# A minibinder against a Pseudomonas NTF2 fold immunity protein

The starting design is a 78-residue minibinder that rests its second and third helices against an NTF2 fold immunity protein domain-containing protein from Pseudomonas.

Target sequence: MDVVRFLEGFLKRMLAWEVEYHKRRRSNEYKTSAEERLKADIETKAKLAVIFEECLSRKANEAIARSRLDLLNTGRPPEFAQAVIVGSQKESGGIFFIETFNAKSLVSYRRYSVVVECGQLKINALYGRASEGAKWSSRESI

Starting binder: GKKIISLEEFQKEMAEYVEKESKKKGVSKKNADKLKDRVAELAENYALRRLDQDPLDLSEDEKKVRAFIEKYVEIFKN

Computed backbone of the complex, before any changes:
């Protein structure tokens, strides 16, 4: 199992979701049609739920996913345009840790914990810090 | 109290709150500016959720954005 490749795949899917919804939510159709607004939000939430069901552990879905699913927040520039920091992967007690960087995001440094759940890699938790050497936050919402 | 009834007012009020909290907690100018940009986007996202609301009222969303600001000011303080 390639944990870096798994995380990169997750981030790519989240980025596509984020960019697509940001654009749709600001379209003329969305702004002028209540029917389009309802459809867009339902479809966008369903797409996000699929990503979370496939990529987040049961614990993570319960602990860190609700706010994103409820609010469907997107960033400009995109929050999920994150790059894995080469050489950051660590393993401790069957849990993998990988760090990412996005200079333009509000919290530039993230750390993902990844576990094996029912034979599949799953994101289990997320942490953040503003600069190298800073203490990692308590568990963050995705 | 005055209700927040427009996106422009919402973004202005939240940018002012970012500035106030950042100054109070010693957040760098660079990080305060990043927070203002993200908060402006967050406020817009909340306002877009309310396009069917008549009259428009962002007061509950304001409470959530203030909490967001307070959280990230704490992360950014030295």
């Amino acid at each position: 199992m390639d944990v870096v490749r798994f995380l990169e795949g997750f981030l790519k899917r989240m980025l596509a979701w984020e960019v697509e919804y940001h654009k749709r939510r600001r379209s003329n159709e969305y702004k002028t049609s209540a029917e389009e607004r309802l459809k867009a939000d339902i479809e966008t939430k369903a797409k996000l739920a699929v990503i979370f069901e496939e990529c987040l552990s049961r614990k993570a879905n319960e602990a860190i996913a609700r706010s994103r699913l409820d609010l469907l927040n997107t960033g400009r520039p995109p929050e999920f345009a994150q790059a894995v920091i080469v050489g950051s992967q660590k393993e401790s007690g069957g849990i993998f840790f990988i760090e990412t960087f996005n200079a333009k995001s509000l919290v530039s440094y993230r750390r993902y914990s990844v576990v094996v759940e029912c034979g599949q890699l799953k994101i289990n938790a997320l942490y953040g810090r503003a600069s190298e050497g800073a203490k990692w936050s308590s568990r963050e919402s995705i | 109290g005055k209700k927040i009834i427009s996106l422009e007012e919402f973004q202005k009020e939240m940018a002012e709150y970012v500035e106030k909290e950042s100054k109070k907690k010693g957040v760098s100018k660079k990080n305060a500016d990043k927070l203002k940009d993200r908060v402006a986007e967050l406020a817009e996202n909340y306002a877009l959720r309310r396009l069917d609301q008549d009259p428009l009222d962002l007061s509950e969303d304001e409470k959530k954005v203030r909490a967001f600001i307070e959280k990230y000011v704490e992360i950014f303080k030295n």

Helix 2 presents acidic and polar side chains to a basic patch formed by target R25, R26 and R76. Its early turns join the aromatic residues of helix 3 around the loop carrying target L106 and V107.

All structures and changes in binding described here are computed, not measured. Each step makes substitutions in the template, the best design so far.

## Helix 2 and the basic patch

Step 1 combines E41L, E44S, R49Q and K71S. Both glutamates form salt bridges with target R26 and R76, R49 lies near target R25, and K71 grazes target E140. The predicted outcome is a loss of affinity.

Q49 hydrogen bonds to target D41, but L41 and S44 find no lasting partner and the binder shifts. Removing acids that face arginines probably outweighs the new bond.

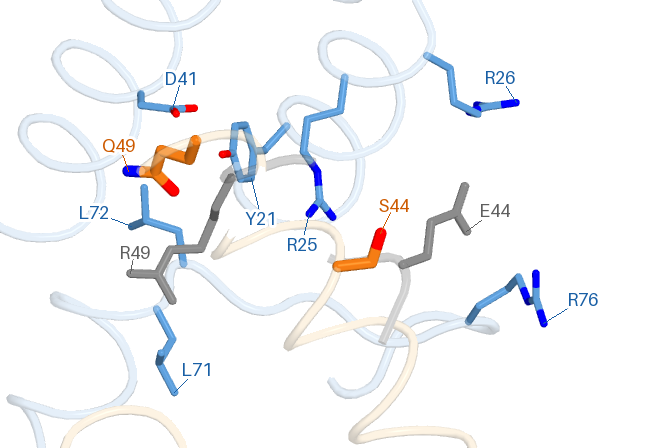
R49Q and E44S, with old side chains gray and new ones orange, beside target R25, R26, D41 and R76 in blue. Throughout, dashed lines are the polar contacts of just the one model drawn; the text follows the consensus of the predictions, so the two can differ.

Step 2 makes L48Q, R49Y, L51D and Y72I. L48 lies against target R25 and R26, R49 near target R25, L51 against target R37, and Y72 over target L106 and V107. These substitutions make predicted binding weaker.

Q48 hydrogen bonds to target R26, which loses its salt bridges to binder E41 and E44. Y49 makes only glancing contact, D51 has no stable partner, and I72 no longer reaches target V107. Both charge pairing and packing appear to suffer.

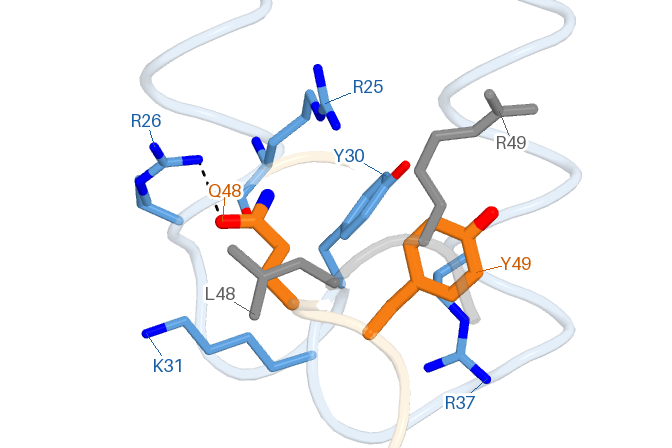
R49Y and L48Q near target R25, R26, Y30 and K31, with the old binder laid onto the new pose.

Step 3 introduces E41A and E44A, trimming the side chains that pair with target R26 and R76. With these substitutions, recognition of the target is expected to deteriorate sharply.

The binder can no longer be placed reliably. Since nothing else changes, the glutamate pair evidently matters, probably as an electrostatic anchor, although their separate shares are unknown.

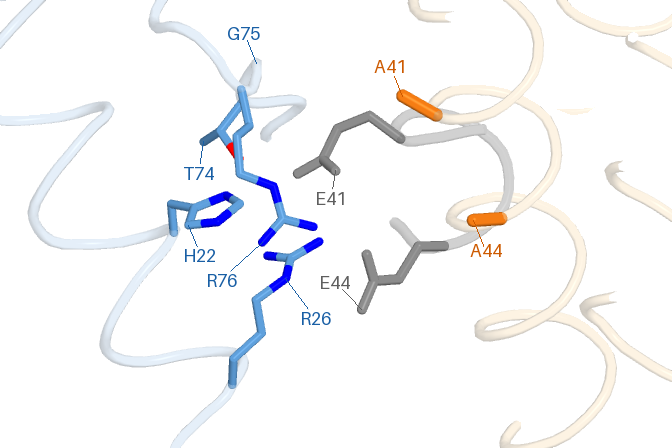
E41A and E44A near target H22, R26 and R76, with the variant laid onto the earlier pose.

Step 4 makes N45E, D52I, F68V and I75K. N45 hydrogen bonds to target R26 and T74, D52 pairs with target R37, F68 rests on target L106, and I75 brushes target E140. Modelled binding falls far below the template's.

No dependable bound arrangement emerges. Removing a salt bridge and an aromatic contact could each contribute, but the cause cannot be singled out.

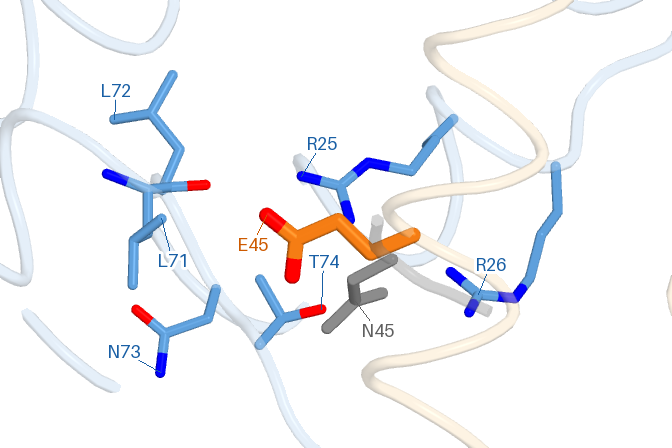
N45E beside target R25, R26 and T74.

Step 5 combines R38A, N45D, D54L and I75S. R38 pairs with target E79 but lies near target R68, and N45 touches target R25, R26 and T74. D54 and I75 have little or no contact. In this binder, the set is predicted to be neutral, and the template stays.

D45 forms salt bridges with target R25 and R26, while A38 keeps only its contact with target L106. Gains and losses in charge pairing may cancel.

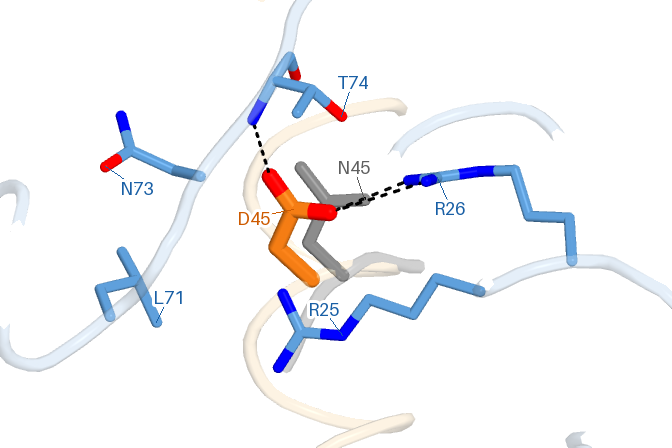
N45D among target R25, R26, N73 and T74.

Step 6 makes E41H and L48E. E41 engages target H22, R26 and R76, and L48 leans on target R25 and R26. The prediction is reduced affinity.

H41 merely rests against target R76, and E48 scarcely reaches target R25 and R37. Binder E44 and N45 also lose their bonds to target R26. An acid further along the helix apparently cannot replace the one at position 41.

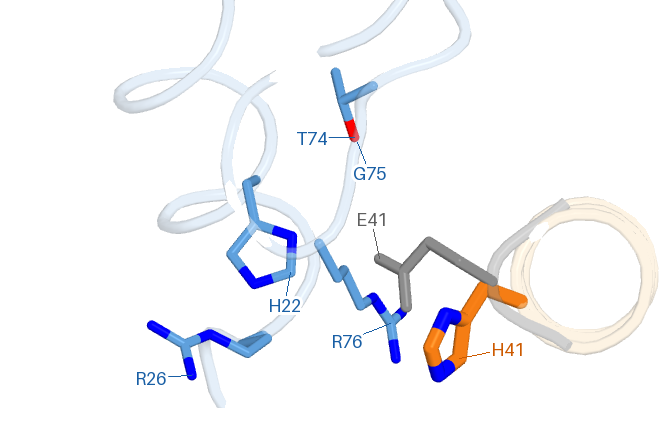
E41H beside target H22, R26 and R76.

## The hydrophobic loop and the middle of helix 2

Step 7 introduces L35V and F76Y. Both original residues touch target L106, and F76 also meets target A130. The pair weakens computed binding.

Those contacts persist, and Y76 adds a hydrogen bond to the backbone of target L106. However, binder K34 loses its hold on target S105 and L106, which suggests a poorer fit around the loop.

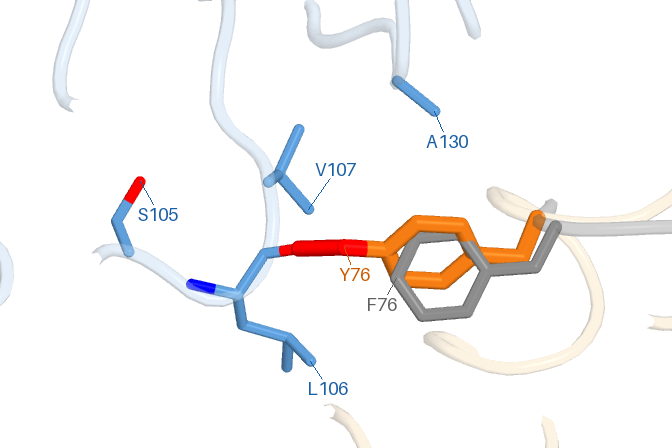
F76Y beside target L106, V107 and A130.

Step 8 pairs N45D with K64G. N45 sits against target R25, R26 and T74, whereas K64 has no regular partner. With both changes made, recognition is expected to improve, and this design becomes the template.

D45 forms salt bridges with target R25, R26 and R76, although binder K34 and L35 slip off target L106. Aspartate adds charge without adding length, which plausibly suits this arginine cluster. Its benefit is not isolated, however, and the set containing it in step 5 is neutral.

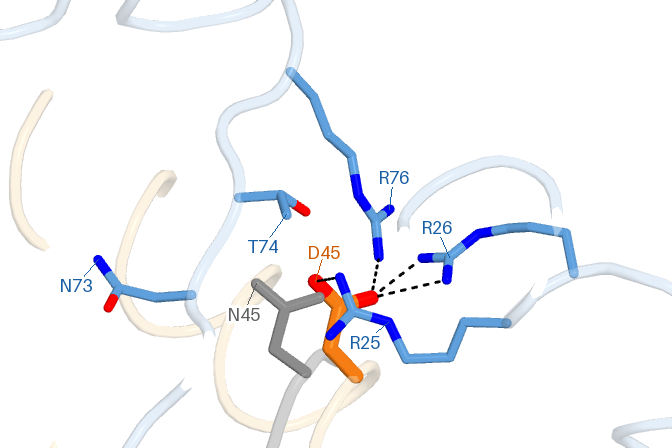
N45D among target R25, R26 and R76.

Step 9 makes D45Q and D52W, replacing the acids that pair with the basic patch and with target R37, respectively. Predicted binding deteriorates greatly against the template.

Q45 hydrogen bonds to the backbone of target L72, and W52 settles on target A34. These neutral contacts seem a poor exchange for salt bridges at both sites.

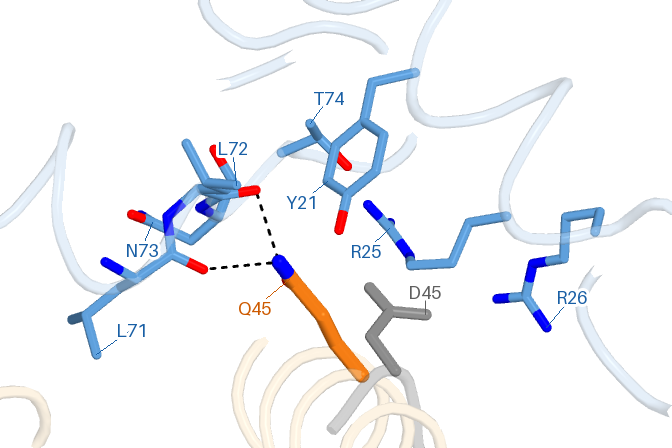
D45Q near target R25, R26, L72 and N73.

Step 10 combines D45T and R49K. D45 pairs with the basic patch, and in this template R49 hydrogen bonds to the backbone of target L71. The combination is a predicted setback for binding.

Both new residues lie against target L71, and K49 pairs with target D41. Binder R38 and E41 lose hydrogen bonds to target T74 and R76, respectively, so the cost may extend beyond the missing aspartate.

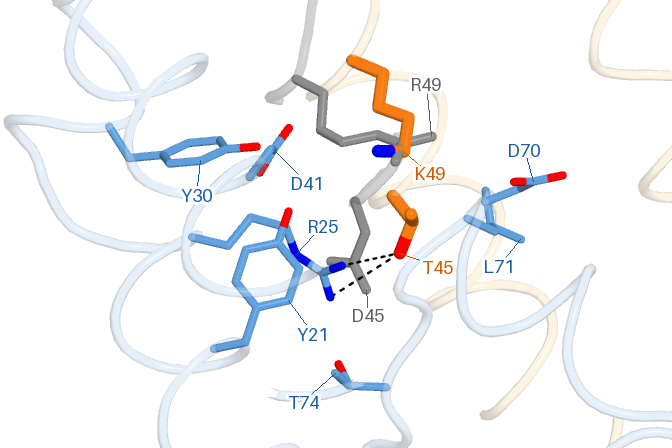
R49K and D45T near target R25, D41 and L71.

## The helix 3 edge and the leucine contacts

Step 11 makes R50N and K71T. R50 has no consistent contact, while K71 rests against target E140. The predicted outcome is a gain of affinity, and both substitutions join the template.

N50 remains off the interface, and T71 only skims target R139. Binder K34 and L35 return to target L106, which may help, but the substituted residues' own contacts do not explain the gain.

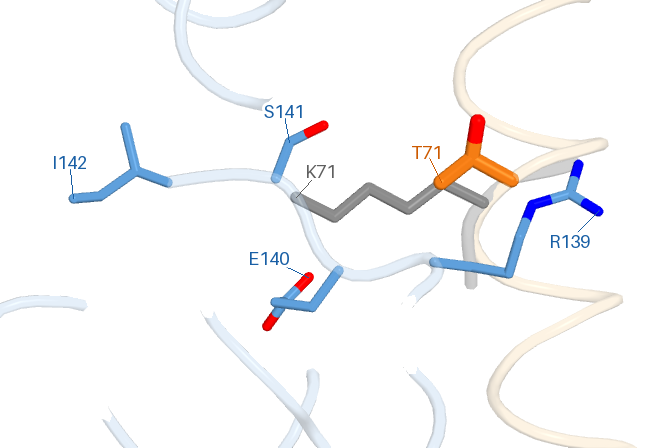
K71T beside target R139 and E140.

Step 12 introduces L35A and D45T. L35 touches target L106, and D45 pairs with target R25, R26 and R76. Together the substitutions make modelled binding much weaker.

The variant has no trustworthy placement. Shrinking a hydrophobic side chain while removing a charge may loosen separate parts of the interface at once.

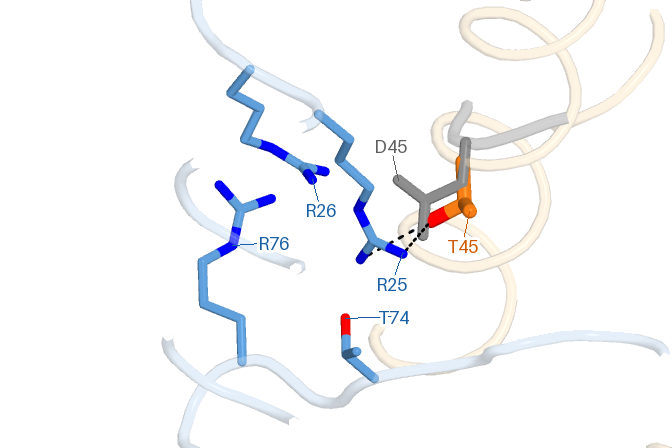
D45T among target R25, R26 and R76.

Step 13 makes E74D and F76T. E74 lies along target R139, and F76 covers target L106, V107 and A130. If both are replaced, recognition is predicted to deteriorate.

D74 falls out of contact, and T76 reaches only target A130. A small polar side chain probably cannot cover the hydrophobic loop as a ring does.

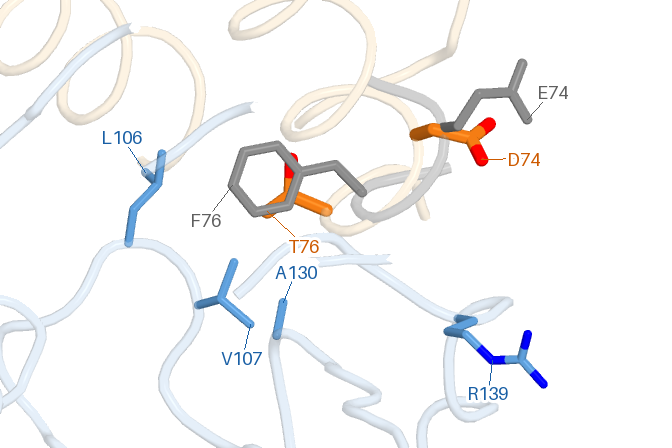
F76T and E74D near target L106, V107, A130 and R139.

Step 14 combines Y46F and N78Q. Y46 rests on target L71 and hydrogen bonds to its backbone, while N78 brushes target A134, K135 and S137. Computed binding holds about steady, and the template is retained.

F46 keeps the packing, and Q78 makes no lasting contact. The tyrosine hydroxyl therefore seems dispensable.

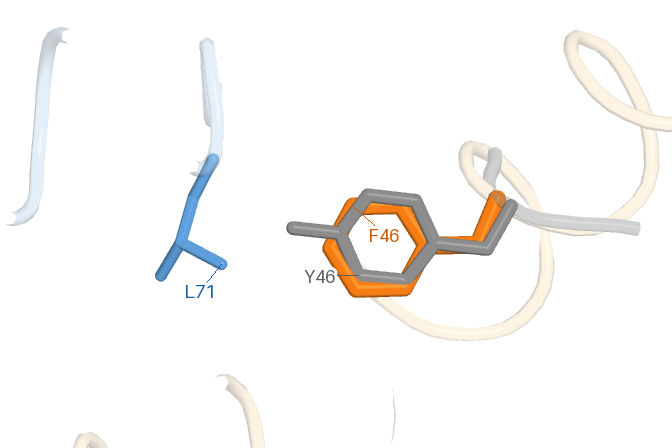
Y46F against target L71.

## The length of helix 2

Step 15 makes D45T, Y46F, L58Y and G64K. D45 pairs with the basic patch, Y46 and, faintly, G64 touch target L71, and L58 has no stable contact. In this binder, the set is a predicted improvement for binding and gives the new template.

T45 hydrogen bonds to target R25, F46 and the restored K64 lie against target L71, and Y58 stays free. Binder K34 gains a hydrogen bond to target S108, and binder R38 to the backbone of target P77. Because D45T also appears in the losses of steps 10 and 12, its value probably depends on the surrounding residues.

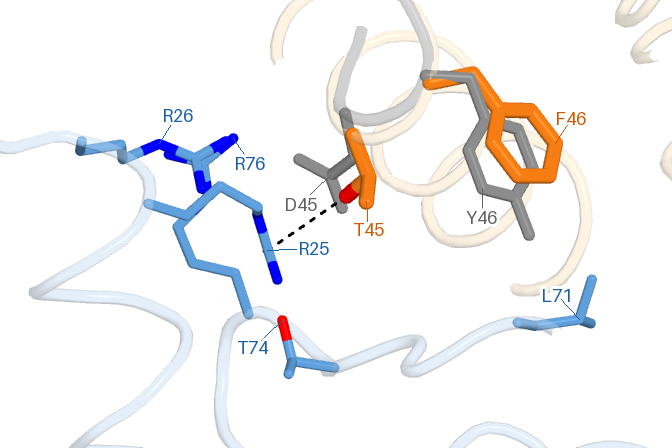
D45T and Y46F near target R25, R26 and L71.

Step 16 introduces R38D and T45Y. R38 pairs with target E79 and bonds to the backbones of target P77 and K104, while T45 bonds to target R25. The prediction is a large loss of affinity.

D38 hardly reaches the target, and Y45 lies against target Y21 and R25 without the hydrogen bond. Since step 5 tolerates R38A, the cause may be charge reversal near target E79, tyrosine's bulk, or this template's greater reliance on R38.

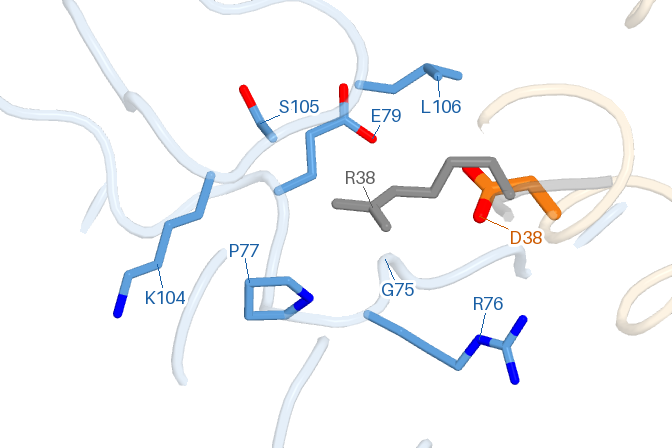
R38D near target P77, E79, K104 and L106.

Step 17 makes L48E, R49K, T71D and F76W. L48 touches target R25 and K31, and R49 bonds to target Y21, D41, L71 and L72. T71 skims target R139, and F76 covers the hydrophobic loop. These substitutions make predicted binding far weaker.

D71 gains a salt bridge with target R139 and W76 preserves the ring contacts, but E48 moves to target Y30 and R37, and K49 keeps only target D41. Lysine probably cannot reproduce arginine's branched hydrogen bonding, and losing the leucine may add to the cost.

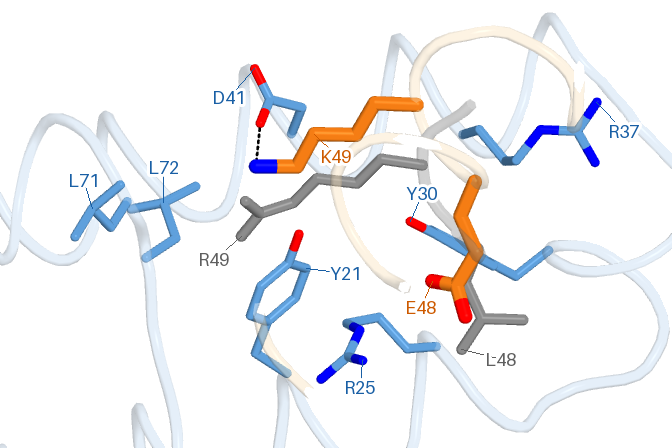
R49K and L48E near target Y21, Y30, R37 and D41.

## The whole interface

The best design comes from step 15 and is predicted to bind far better than the start. It carries N45T, Y46F, R50N, L58Y and K71T.

Final binder: GKKIISLEEFQKEMAEYVEKESKKKGVSKKNADKLKDRVAELAETFALRNLDQDPLDYSEDEKKVRAFIETYVEIFKN

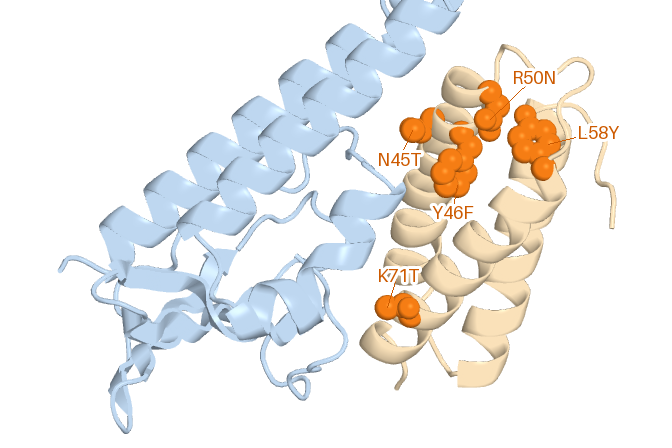
The final complex, with the target pale blue, the binder pale orange and side chains that differ from the start as orange spheres.

The predictions most clearly favor glutamates at binder positions 41 and 44, facing the target's basic patch. With less certainty, because substitutions come in groups, they favor an acid at 52 for target R37 and arginines at 38 and 49 for target E79 and D41. Position 45 does best with a compact polar residue, aspartate or threonine according to context.

For packing, they favor binder L35, F68, Y72 and F76 around target L106 and V107, an aromatic ring at 46 against target L71, and leucine at 48. They disfavor designs that remove the glutamate pair, reverse the charge at 38, enlarge 45, make 48 polar or shrink the aromatic residues of helix 3, even where a new hydrogen bond or salt bridge appears in exchange.